# Designing a minibinder against the toxin HicA

Target, toxin HicA from Nostocales (possibly a single domain): MSQPDPILAKILAGTSDTAIPFAQLWQLLNRLGFDEQIRGGNYIFTKKDIPEILNLQHKKGKAKAYQVKLVRAAILKYQIGIKNESSL

Starting design, a 94-residue minibinder: QQKQSKKGQLAYIFYLILTIIYKEEIKKNKLKKKTKEKIKETIENQYEQILEQIKEDEDEDEETLKKEIKSAIEAFKIYLKKKIKEAKKKKKKQ

The site on HicA combines strand residues, including I44 and N55, a loop running from K48 to I53, and helical residues such as Y66 and L70. The binder meets it with helices 2 and 3. All structures and binding effects here are model predictions, not experimental findings. Each mutant is compared with the working design, the best one so far, which at first is the starting design.

## A75→F

Problem: Binder A75, in helix 3, rests against target I44 and N55. What happens with phenylalanine there?

Solution: The mutant is predicted to bind worse, and the model cannot place it reliably. The ring probably needs more room than the target's strands allow.

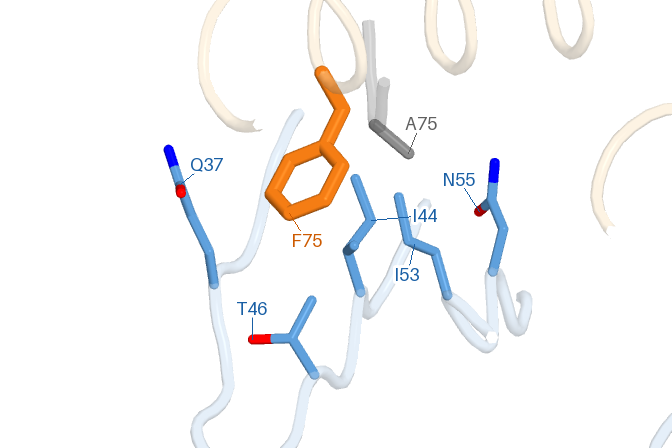
A75→F near target I44, I53 and N55, with the old side chain gray, the new one orange and target residues blue. The close-ups each come from a single predicted structure, whose polar contacts are dashed; the text follows the consensus of the predictions, so the two can differ.

## N45→Q

Problem: Binder N45, in helix 2, touches target E52. How does the longer glutamine compare?

Solution: Predicted binding is about the same, so N45 stays. Glutamine keeps that contact, and its extra carbon seems to add nothing.

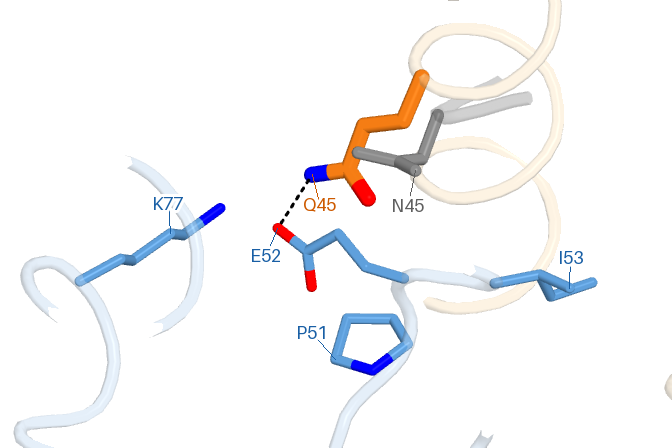
N45→Q near target P51, E52 and K77.

## E56→G

Problem: Binder E56, at the end of helix 2, forms a salt bridge with target K69. What does glycine do?

Solution: This mutant is predicted to bind far better and becomes the working design. G56 only grazes target Y66, and the salt bridge goes. Binder Q53 loses its hydrogen bond to target Y66, and binder E68 its salt bridge to target K64. However, binder N45 gains hydrogen bonds to target Y78 and the P51 backbone, and binder Q49 gains one to target E52. Glycine's flexibility may let the helix settle more favorably.

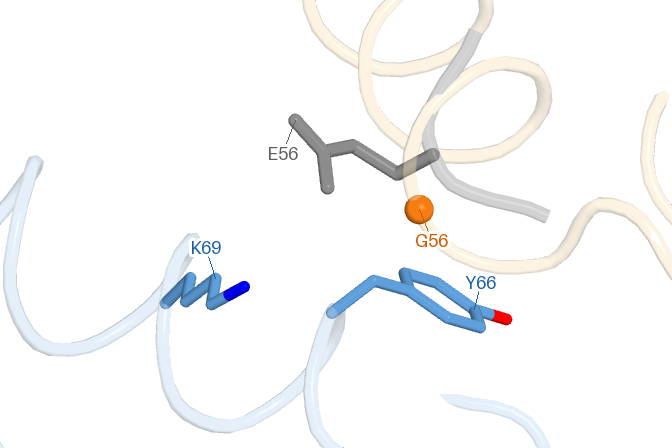
E56→G near target Y66 and K69.

## T42→S, I78→V and Y79→I

Problem: Binder T42, in helix 2, touches target P51 and I53 and hydrogen-bonds to the P51 backbone. In helix 3, I78 meets target Q37 and R39, and Y79 meets target I53. What if all three shrink?

Solution: The mutant scores about level with the working design and is not kept. S42 retains the hydrogen bond, V78 touches target R39, and I79 reaches target Q37, I44 and I53. The binder shifts, trading contacts along helix 2, and the gains and losses apparently cancel.

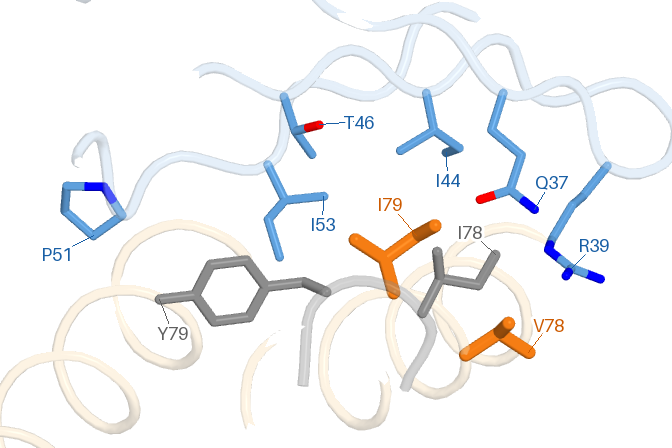
Y79→I and I78→V near target Q37, R39, I44 and I53.

## Q53→M

Problem: Binder Q53, in helix 2, lies against target Y66. How does nonpolar methionine fare?

Solution: The change is predicted to impair binding. M53 still touches the tyrosine and binder E68 regains its salt bridge, but the hydrogen bonds gained with G56 disappear. A small change in how the helix sits may be responsible.

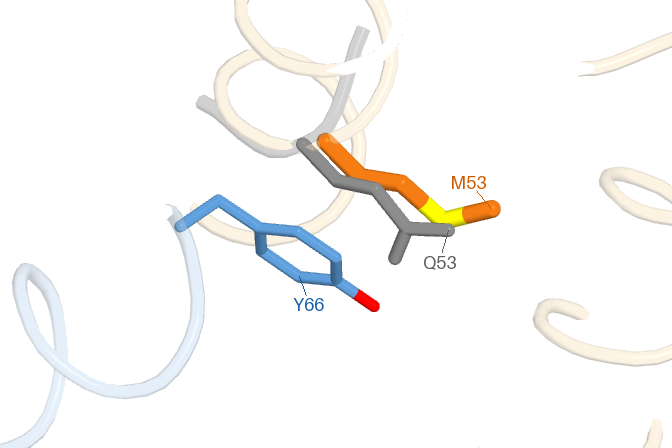
Q53→M beside target Y66.

## Q49→Y

Problem: Binder Q49, midway along the contact face of helix 2, touches target L70 and hydrogen-bonds to target E52 and the I53 backbone. What follows from tyrosine?

Solution: Predicted binding is far worse, with no dependable placement of the binder. A rigid ring probably cannot reproduce the amide's bonds to the target.

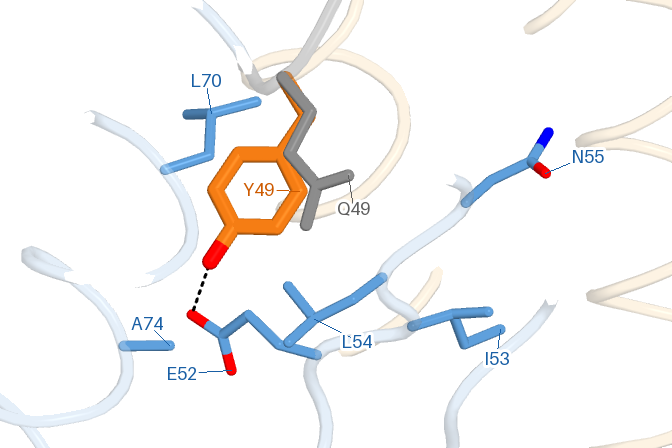
Q49→Y near target E52, I53 and L70.

## E52→A, E68→R and S71→T

Problem: Binder E52, in helix 2, brushes target Y66 and L70. In helix 3, E68 touches target Q57, and S71 hydrogen-bonds to target N42 and N55. How do alanine, arginine and threonine do together?

Solution: They score below the working design. A52 remains marginal, R68 hydrogen-bonds to target Q57 and Y66, and T71 touches target N42 without serine's bonds. Binder A75 and I78 also lose contacts, so helix 3 may sit less well, but no single change can be blamed.

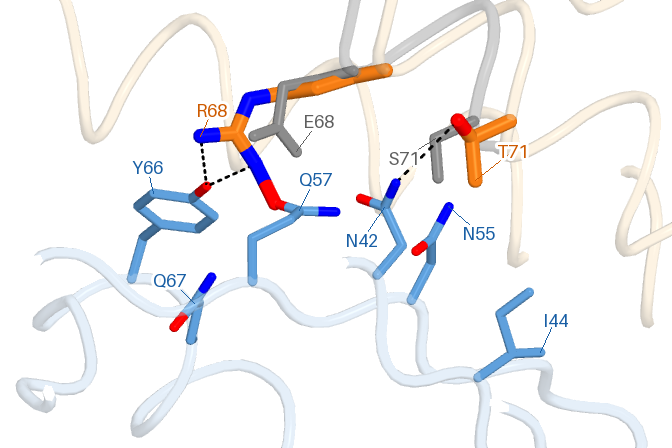
E68→R and S71→T near target N42, N55, Q57 and Y66.

## T42→W

Problem: Binder T42 sits against target P51 and I53, hydrogen-bonding to the loop's backbone. What is the effect of tryptophan?

Solution: The mutant is predicted to bind far worse, and its position is uncertain. Serine was tolerated within an earlier combination, which suggests that this spot suits a small hydroxyl side chain.

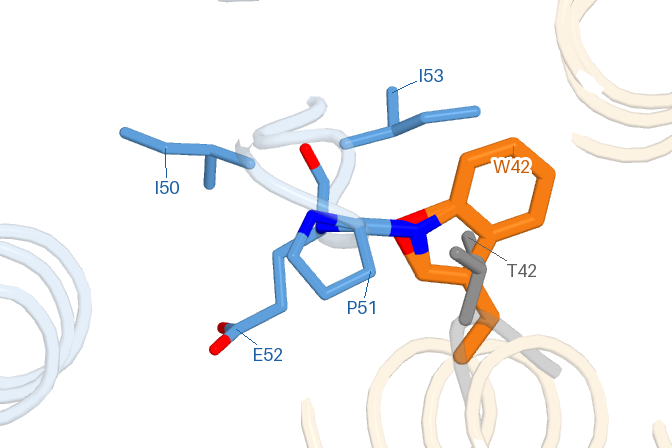
T42→W near target P51, E52 and I53.

## Q53→Y, E68→N and S71→H

Problem: Binder Q53 touches target Y66, E68 touches target Q57, and S71 bonds to target N42 and N55. What comes of tyrosine, asparagine and histidine?

Solution: The trio scores far below the working design and yields no trustworthy complex. The two new rings may crowd the interface, though their effects cannot be separated from the asparagine's.

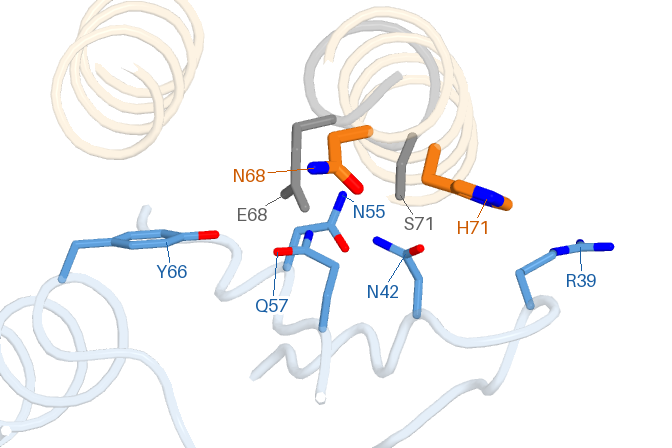
S71→H and E68→N near target N42, N55 and Q57.

## Q49→F

Problem: Binder Q49 touches target L70 and bonds to target E52 and the I53 backbone. How does phenylalanine compare?

Solution: It is predicted to impair binding severely. F49 keeps the L70 contact but cannot make the hydrogen bonds, and binder N45 loses its bonds too. Together with the tyrosine result, this suggests that the amide matters more than added hydrophobic surface.

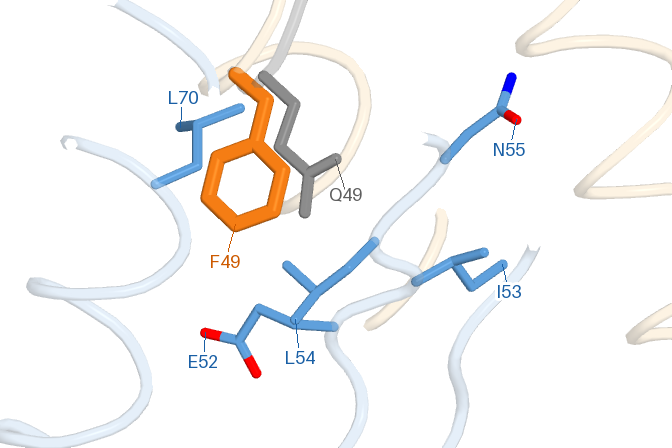
Q49→F near target E52, I53 and L70.

## Q46→N

Problem: Binder Q46, in helix 2, lies against target I53 and hydrogen-bonds to its backbone. What if the side chain is one carbon shorter?

Solution: The mutant is predicted to bind far worse, and the model finds no convincing arrangement. Asparagine has the same amide but probably cannot reach the backbone.

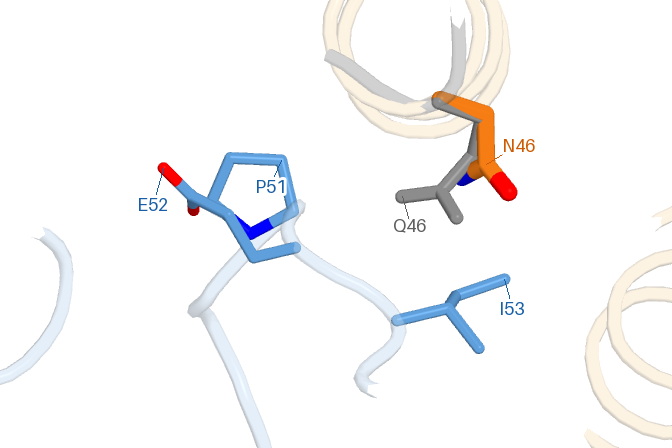
Q46→N near target P51, E52 and I53.

## E52→S, A75→G and I78→E

Problem: Binder E52 skims target Y66 and L70, A75 meets target I44 and N55, and I78 meets target Q37 and R39. What do serine, glycine and glutamate bring?

Solution: Predicted binding drops sharply, and the binder cannot be positioned with confidence. Glycine in mid-helix may destabilize helix 3, and glutamate removes nonpolar surface, but neither is tested alone.

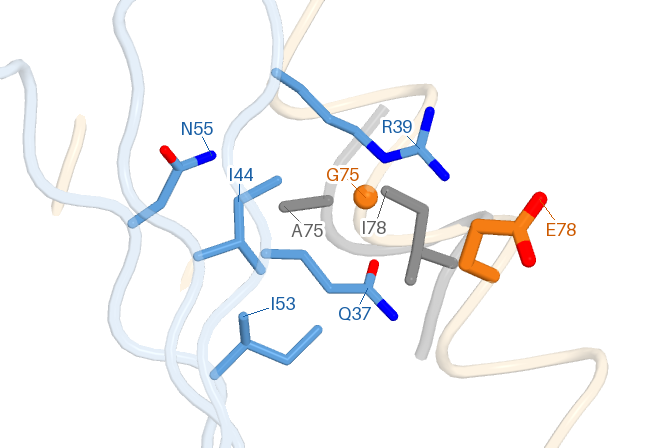
I78→E and A75→G near target Q37, R39, I44 and N55.

## K38→F

Problem: Binder K38, in helix 2, forms a salt bridge with target D49. What happens with phenylalanine?

Solution: The change is predicted to improve binding and joins G56 in the working design. The ring lies across target D49, I50 and P51, while binder A75 loses touch with target N55 and binder I78 with target Q37. Covering this partly nonpolar loop is probably worth more than an exposed charge pair.

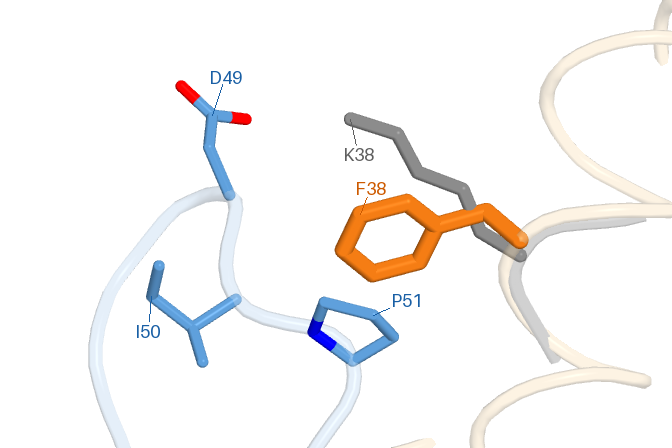
K38→F near target D49, I50 and P51.

## K40→R, E52→V and S71→I

Problem: Binder K40, in helix 2, has no lasting target contact. Binder E52 now rests on target L70, and S71 bonds to target N42 and N55. How do arginine, valine and isoleucine fare?

Solution: The mutant scores above the working design, and all three changes are carried forward. R40 still makes no lasting contact, V52 nestles against target Y66 and L70, and I71 leans on target N42. Binder Y79 gains hydrogen bonds to the backbone of target K47 and I50, and binder N45 gains one to target K77. Nonpolar packing may outweigh the loss of serine's bonds, but the credit belongs to the set.

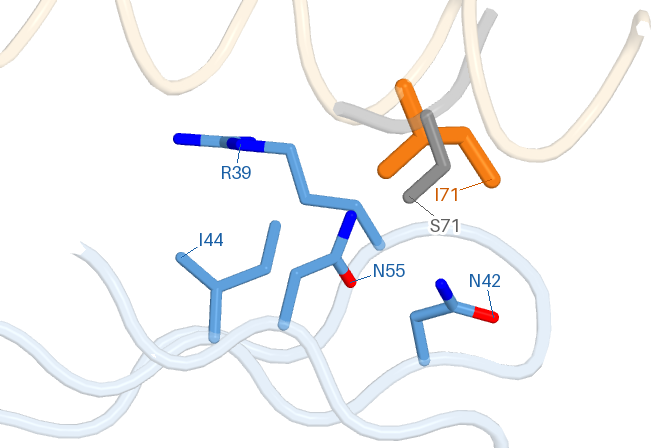
S71→I near target R39, N42, I44 and N55.

## Q53→M with V52 present

Problem: Binder Q53 still touches target Y66, now alongside binder V52. How does methionine do in this setting?

Solution: Again the mutant is predicted to bind worse. M53 keeps the contact, while binder Y79 loses its bond to the target K47 backbone and binder K83 its salt bridge to target D49. Other contacts form, and the local packing does not explain the preference for glutamine.

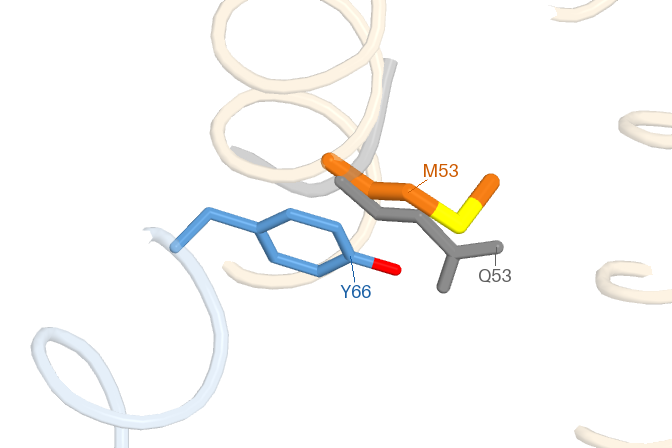
Q53→M next to target Y66.

## E24→K, E68→N and Y79→F

Problem: Binder E24, in helix 1, has no stable target contact. Binder E68 bonds to target N42 and Q57, while Y79 touches target T46 and I53 and bonds to the K47 and I50 backbone. What do these three changes do?

Solution: Together they are predicted to impair binding. K24 stays out of contact and N68 keeps glutamate's bonds, but F79 retains only the target I53 contact. The missing hydroxyl is a plausible cause, though it is not isolated, and an earlier mutant containing I79 scored level before those backbone bonds formed.

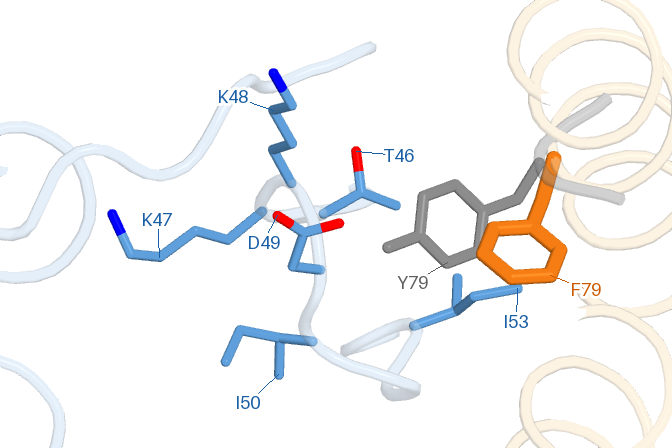
Y79→F near target T46, K47, I50 and I53.

## K83→A

Problem: Binder K83, in helix 3, forms a salt bridge with target D49. What does alanine do?

Solution: Predicted binding hardly moves, and K83 stays. A83 has no persistent target contact, so this peripheral salt bridge seems to contribute little.

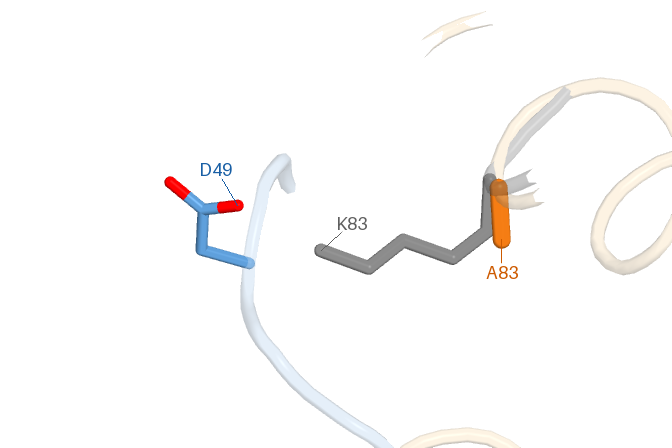
K83→A near target D49.

## F76→L

Problem: Binder F76, in helix 3, presses against target I53. How does the smaller leucine compare?

Solution: It scores far below the working design. L76 still touches the isoleucine, but binder T42 and Q46 lose their contacts with it, including Q46's backbone hydrogen bond. The ring probably supports the pocket that both helices form around target I53.

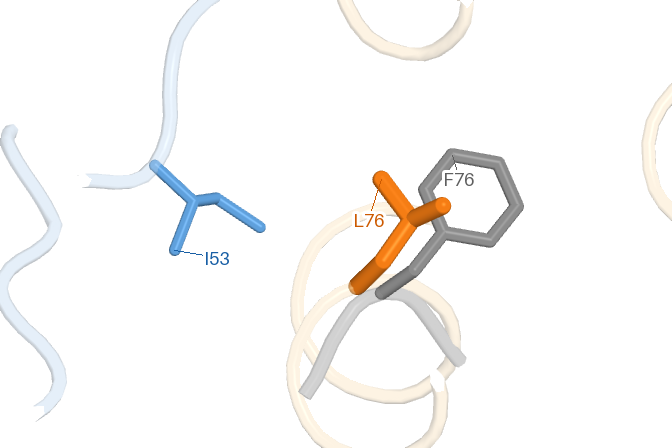
F76→L beside target I53.

## What HicA wants from a binder

The best design carries K38→F, K40→R, E52→V, E56→G and S71→I. It is predicted to bind far better than the starting design, with a confidently modelled interface.

Final design: QQKQSKKGQLAYIFYLILTIIYKEEIKKNKLKKKTKEFIRETIENQYEQILVQIKGDEDEDEETLKKEIKIAIEAFKIYLKKKIKEAKKKKKKQ

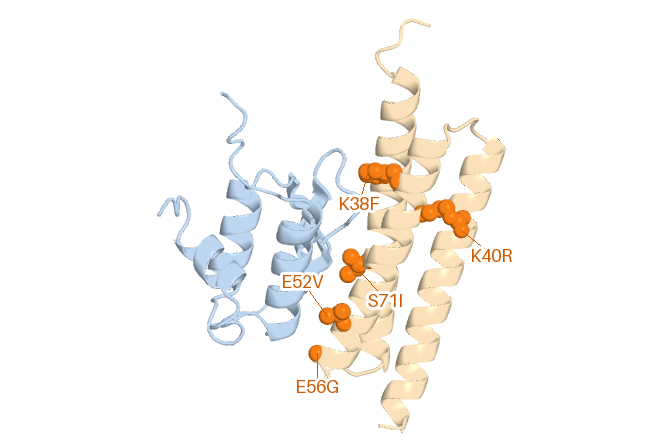
The whole final complex, with the target pale blue, the binder pale orange and side chains that differ from the start as orange spheres.

The predictions favor a binder that surrounds target I53 and hydrogen-bonds to the backbone around it. That calls for glutamines at binder positions 46 and 49, a small hydroxyl side chain at 42 and phenylalanine at 76. Tyrosine at 79 adds backbone bonds, though its value is less certain.

Around this core, the predictions favor an aromatic ring at binder 38 over the target loop, glycine at 56, glutamine at 53 and alanine at 75. Valine at 52 and isoleucine at 71 are supported only as a set with R40.

The changes to avoid are rings at binder 42, 49 or 75, shorter side chains at 46 or 76, and methionine at 53. The salt bridges from binder 38, 56 and 83 appear dispensable, so close fit and backbone hydrogen bonds deserve priority over these charge pairs.